Student: The site has a leucine jutting from a helix, surrounded by binder side chains. What are we looking at?

Tutor: The target is ribonuclease P protein component 2 from Euryarchaeota, and the binder is a three-helix minibinder of 64 residues. The structures are computed, and every effect comes from comparing predicted interfaces rather than from measurement.

Student: So these are the starting sequences.

Target: MKNLPSSLRERKRYVAFEVLSAEKISRSELINEILASASSLLGDVGANLCNLWVLNFDGKRGVLRCAHDRVSMVRAALATINRVQGVRVGIHVLGTSGTVKKITETFMIQVDHTP

Starting binder: QSAEIKRLAKKMAKAIKENNEELLQEVIAKYLEMAEKMKSPEEAKAFKKRFAQLVREALAELSQ

That makes the leucine target L41, and another target helix presents R75, A76, A79 and T80. What happens with I28A, where the isoleucine in binder helix 2 rests against target A79?

Tutor: Predicted binding is much stronger, and this becomes the working design. Alanine still touches A79, while binder L32 gains target T80 and N82, and binder L24 shifts from target S72 to A76. The smaller side chain probably lets the helices settle together, although a few other contacts are lost.

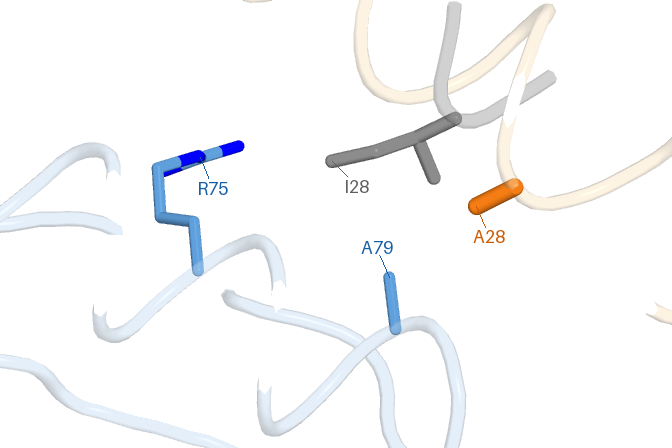
Binder edit I28A near target R75 and A79, with the old side chain gray, the new one orange and target residues blue. These views use one predicted model apiece and draw its polar contacts as dashes; the text follows the consensus of the predictions, so the two can differ.

Student: What about Y31K? That tyrosine, also in helix 2, lies against target T80.

Tutor: Predicted binding is far weaker, so tyrosine stays. The complex has no reliable modelled arrangement, leaving no new contacts to interpret. A flexible, charged lysine may be a poor substitute for a ring here.

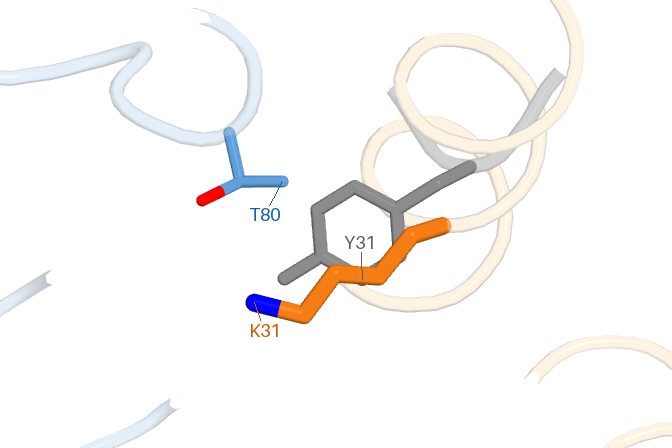
Binder edit Y31K beside target T80.

Student: Take E21K/E36D, both in helix 2. E21 forms a salt bridge with target R75, while E36 bridges to target R83 and R88 and hydrogen-bonds to N82.

Tutor: Predicted binding is about the same, and the working design stands. K21 still touches R75 despite the like charges, and D36 keeps only the R88 bridge. Exposed salt bridges often contribute little because water competes for the charges, which may apply here.

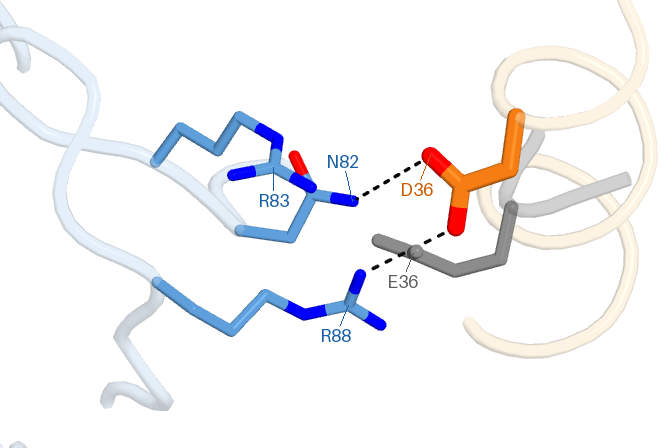
Binder edit E36D with target N82, R83 and R88.

Student: And L24V/K48S? L24 in helix 2 touches target R75 and A76, while K48 in helix 3 has no consistent target partner at this point.

Tutor: The pair makes predicted binding much weaker and is dropped. V24 touches the same residues, and S48 has no lasting contact either. Valine is shorter and less comfortable in a helix, but the contacts don't explain the loss, and neither edit can be singled out.

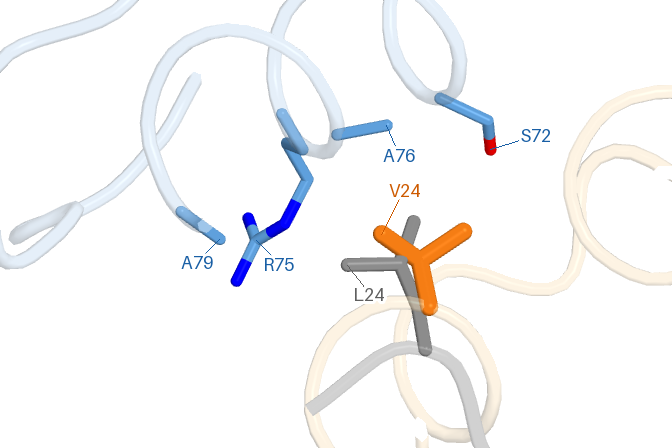
Binder edit L24V facing target S72, R75, A76 and A79.

Student: In helix 2, L32 sits against target T80 and N82. How does L32H fare?

Tutor: Predicted binding is weaker, so leucine stays. Histidine hydrogen-bonds to the backbone of target A79 and still touches N82, but loses T80. Binder E36 also loses its bond to N82, and binder F51 its contact with target L41. The rigid ring may fit this spot awkwardly.

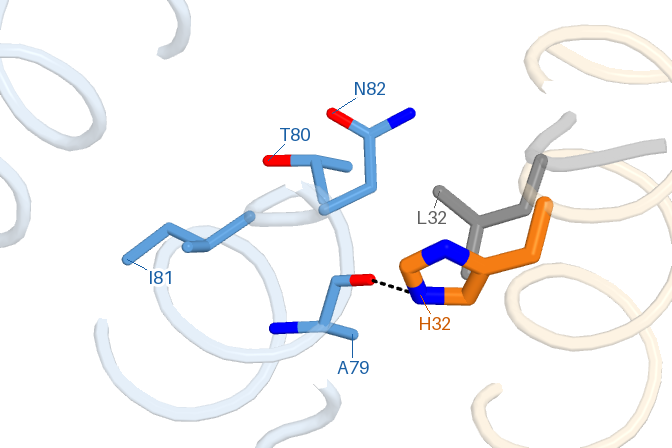
Binder edit L32H near target A79, T80, I81 and N82.

Student: What does R56H do? This arginine in helix 3 hydrogen-bonds to the backbone of target S40 and lies along L41 and L42.

Tutor: It gives far weaker predicted binding and is not kept. Histidine only grazes L42. It probably lacks the reach of arginine, whose long stem can cover leucines while its tip donates a hydrogen bond.

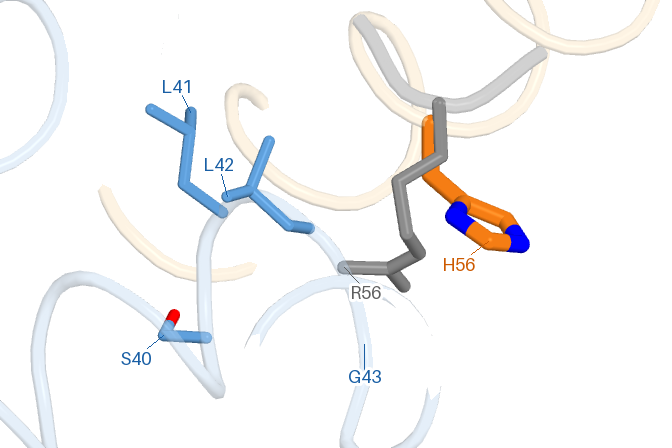
Binder edit R56H with target S40, L41, L42 and G43.

Student: Consider N19H/L32N. N19, in the loop after helix 1, hydrogen-bonds to target S72, and L32 still rests on target T80 and N82.

Tutor: Predicted binding is stronger, and both edits enter the working design. H19 keeps the S72 bond, while N32 hydrogen-bonds to N82 and the backbone of target A79. Binder K48 also bonds to target S37 and the T80 backbone. A compact amide plausibly suits this polar edge, though the credit can't be divided between the edits.

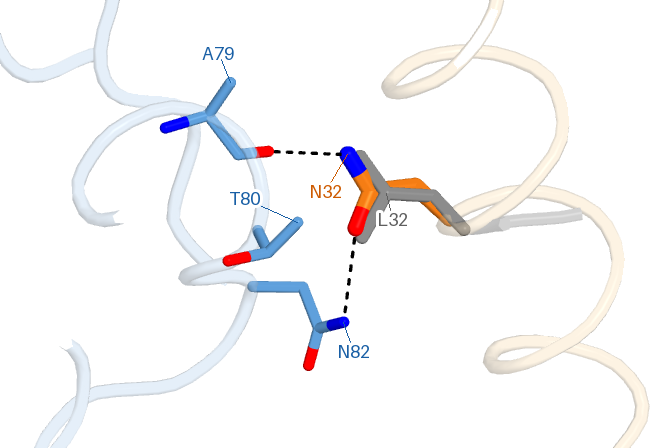
Binder edit L32N beside target A79, T80 and N82.

Student: A52 in helix 3 touches target L41. What comes of A52L?

Tutor: There is no real change in predicted binding, so alanine remains. Leucine reaches target S40 and T80 as well as L41, but binder R56 loses its bond to the S40 backbone. The gains and losses may cancel.

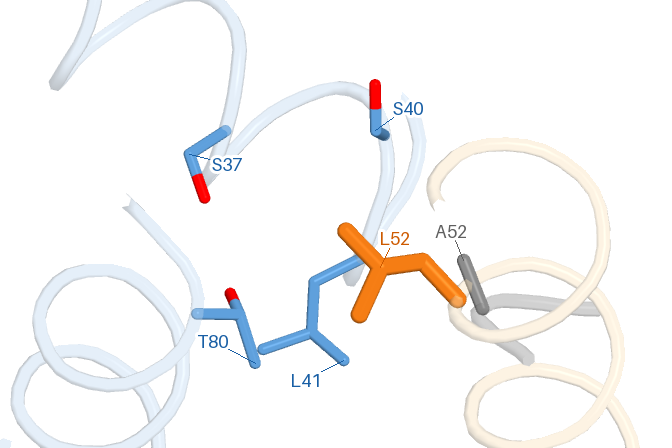
Binder edit A52L among target S37, S40, L41 and T80.

Student: How about Q25E, in helix 2? The glutamine now only brushes target R75.

Tutor: Predicted binding holds level, and the edit is left out. Glutamate makes glancing contact with target R75 and A79 but forms no salt bridge. An opposite charge nearby seems to offer little without close pairing.

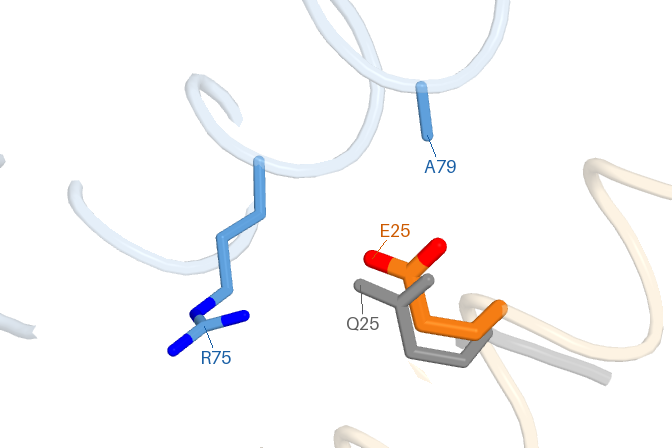
Binder edit Q25E near target R75 and A79.

Student: What if R56S replaces the arginine that bonds to the target S40 backbone and covers L41 and L42?

Tutor: Weaker binding is predicted, and arginine stays. Serine has no persistent contact with the target. It can form hydrogen bonds, but is presumably too short to make one here.

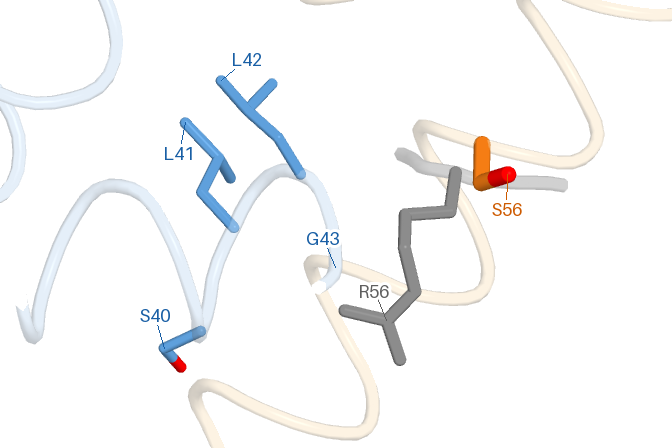
Binder edit R56S opposite target S40, L41, L42 and G43.

Student: And N32W? The asparagine hydrogen-bonds to target N82 and the A79 backbone.

Tutor: Predicted binding becomes much weaker, so N32 is retained. Tryptophan keeps the A79 bond and spreads across target N82, V89 and G90, but loses the hydrogen bond to N82. Histidine made the A79 bond too, so that bond alone seems insufficient, and rings may be too bulky here.

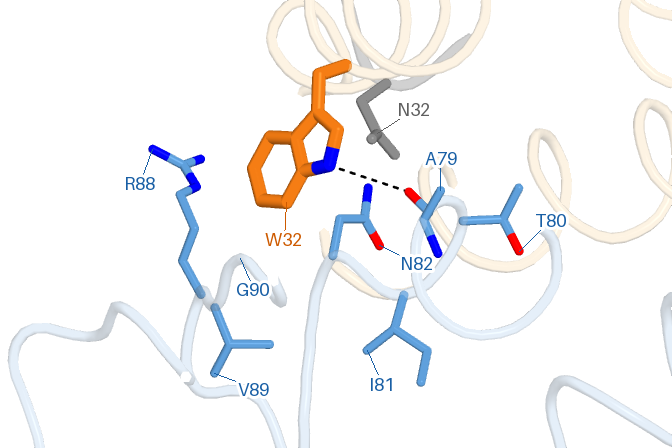
Binder edit N32W with target A79, T80, I81, N82, R88, V89 and G90.

Student: With R56Y, a tyrosine takes the place of the arginine at target S40, L41 and L42. What follows?

Tutor: Predicted binding is weaker, and the working design is unchanged. Tyrosine only skims the two leucines and makes no backbone bond. Size alone apparently can't substitute for arginine's flexible reach.

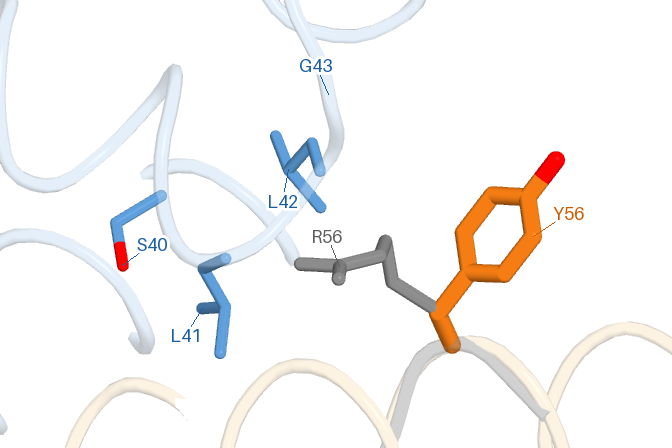
Binder edit R56Y alongside target S40, L41, L42 and G43.

Student: What about H19N/V55Y? H19 bonds to target S72, and V55 in helix 3 touches target L41.

Tutor: Together they weaken predicted binding, and neither is kept. The restored N19 still bonds to S72, and Y55 touches target L41 and L42, but binder N32 loses its bond to target N82. Tyrosine might nudge the binder out of position, or histidine might matter at 19; this variant can't distinguish the two.

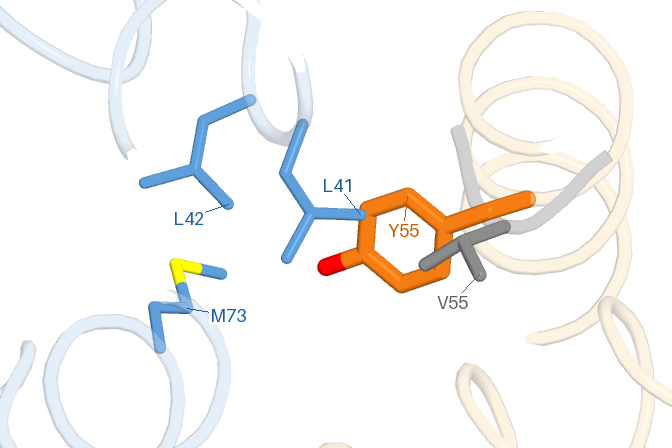
Binder edit V55Y near target L41, L42 and M73.

Student: R56G removes the side chain that meets target S40, L41 and L42. How does that compare?

Tutor: It is weaker in predicted binding, so arginine remains. Glycine keeps no regular target contact, and binder V55 loses L41 too. Glycine can loosen a helix, but the likely problem shared by all these replacements is the loss of arginine's contacts.

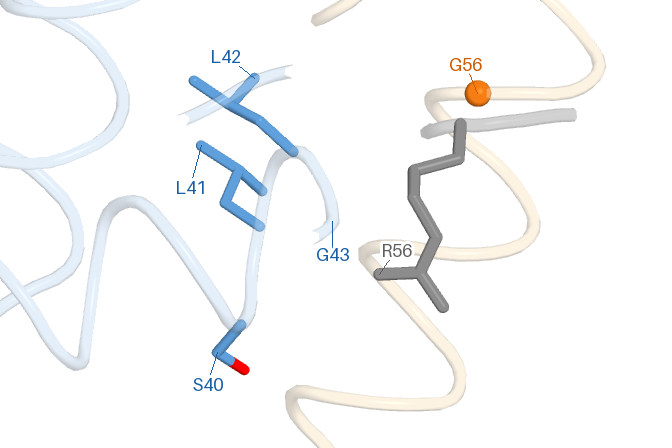
Binder edit R56G facing target S40, L41, L42 and G43.

Student: Take E36K/A52V. E36 now has a salt bridge to target R88, and A52 rests on target L41.

Tutor: Predicted binding is essentially unchanged, and the pair is set aside. K36 hardly meets R88, while V52 adds target S40 and T80. Binder H19 and N32 lose their hydrogen bonds to the target. Extra packing may offset those losses, or the bonds may individually matter little.

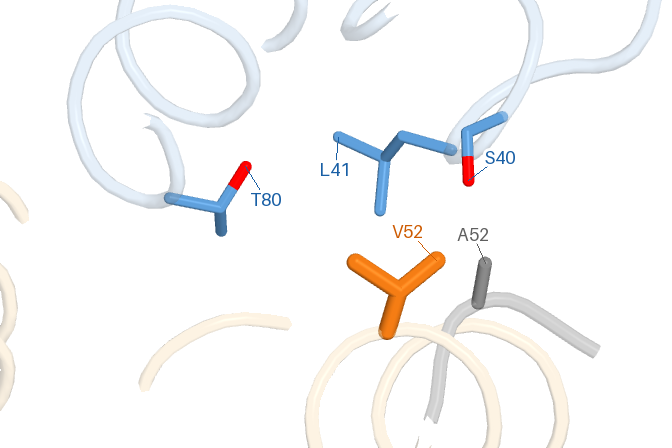
Binder edit A52V with target S40, L41 and T80.

Student: What happens with Y31H, at the tyrosine lying against target T80?

Tutor: Predicted binding is stronger, and this becomes the working design. Histidine keeps the T80 contact. Binder N32 now packs against target T80 and N82 instead of hydrogen-bonding to N82, which binder E36 does. A smaller ring may preserve the packing that lysine presumably couldn't while giving its neighbors room.

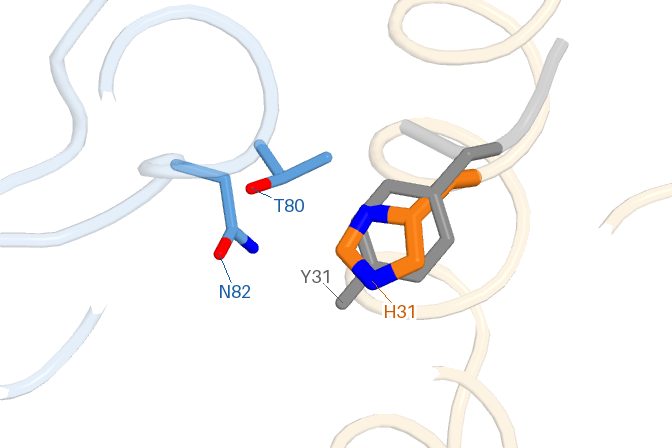
Binder edit Y31H beside target T80 and N82.

Student: Which design comes out best overall?

Tutor: The one carrying N19H/I28A/Y31H/L32N. Its modelled interface is confident, and its predicted binding is much stronger than that of the starting binder.

Final binder: QSAEIKRLAKKMAKAIKEHNEELLQEVAAKHNEMAEKMKSPEEAKAFKKRFAQLVREALAELSQ

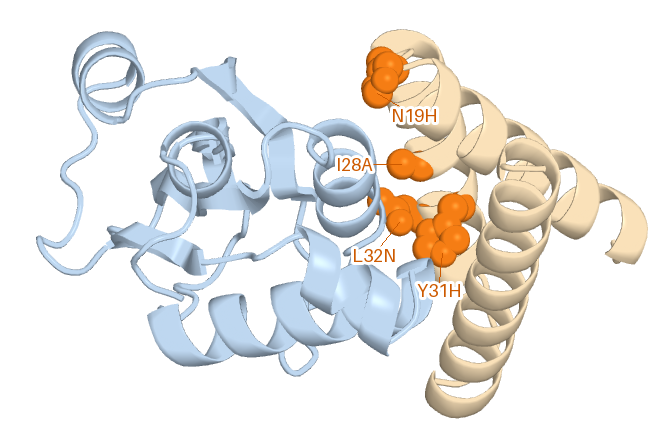
The final complex, with the target pale blue, the binder pale orange and side chains that differ from the start shown as orange spheres.

Student: So what does this target want from a binder?

Tutor: The predictions favor compact side chains from binder helix 2 around target A79 and T80: alanine at 28, a small ring such as histidine at 31, and asparagine at 32. Histidine at 19, bonded to target S72, belongs to that solution, though its own contribution is uncertain. Binder M12, I16 and L24 cover target A76 and its neighbors.

Around target L41, the favored design uses nonpolar binder F51, A52 and V55, with R56 reaching across both leucines to the S40 backbone. Position 52 appears to tolerate larger nonpolar residues without benefit, and the charge edits at 21, 25 and 36 appear to matter little.

The predictions argue against replacing R56, returning to isoleucine at 28, or placing lysine at 31 or a ring at 32. They also disfavor L24V/K48S and H19N/V55Y as pairs. Throughout, they favor side chains that fit the available space over those that merely touch more of the target.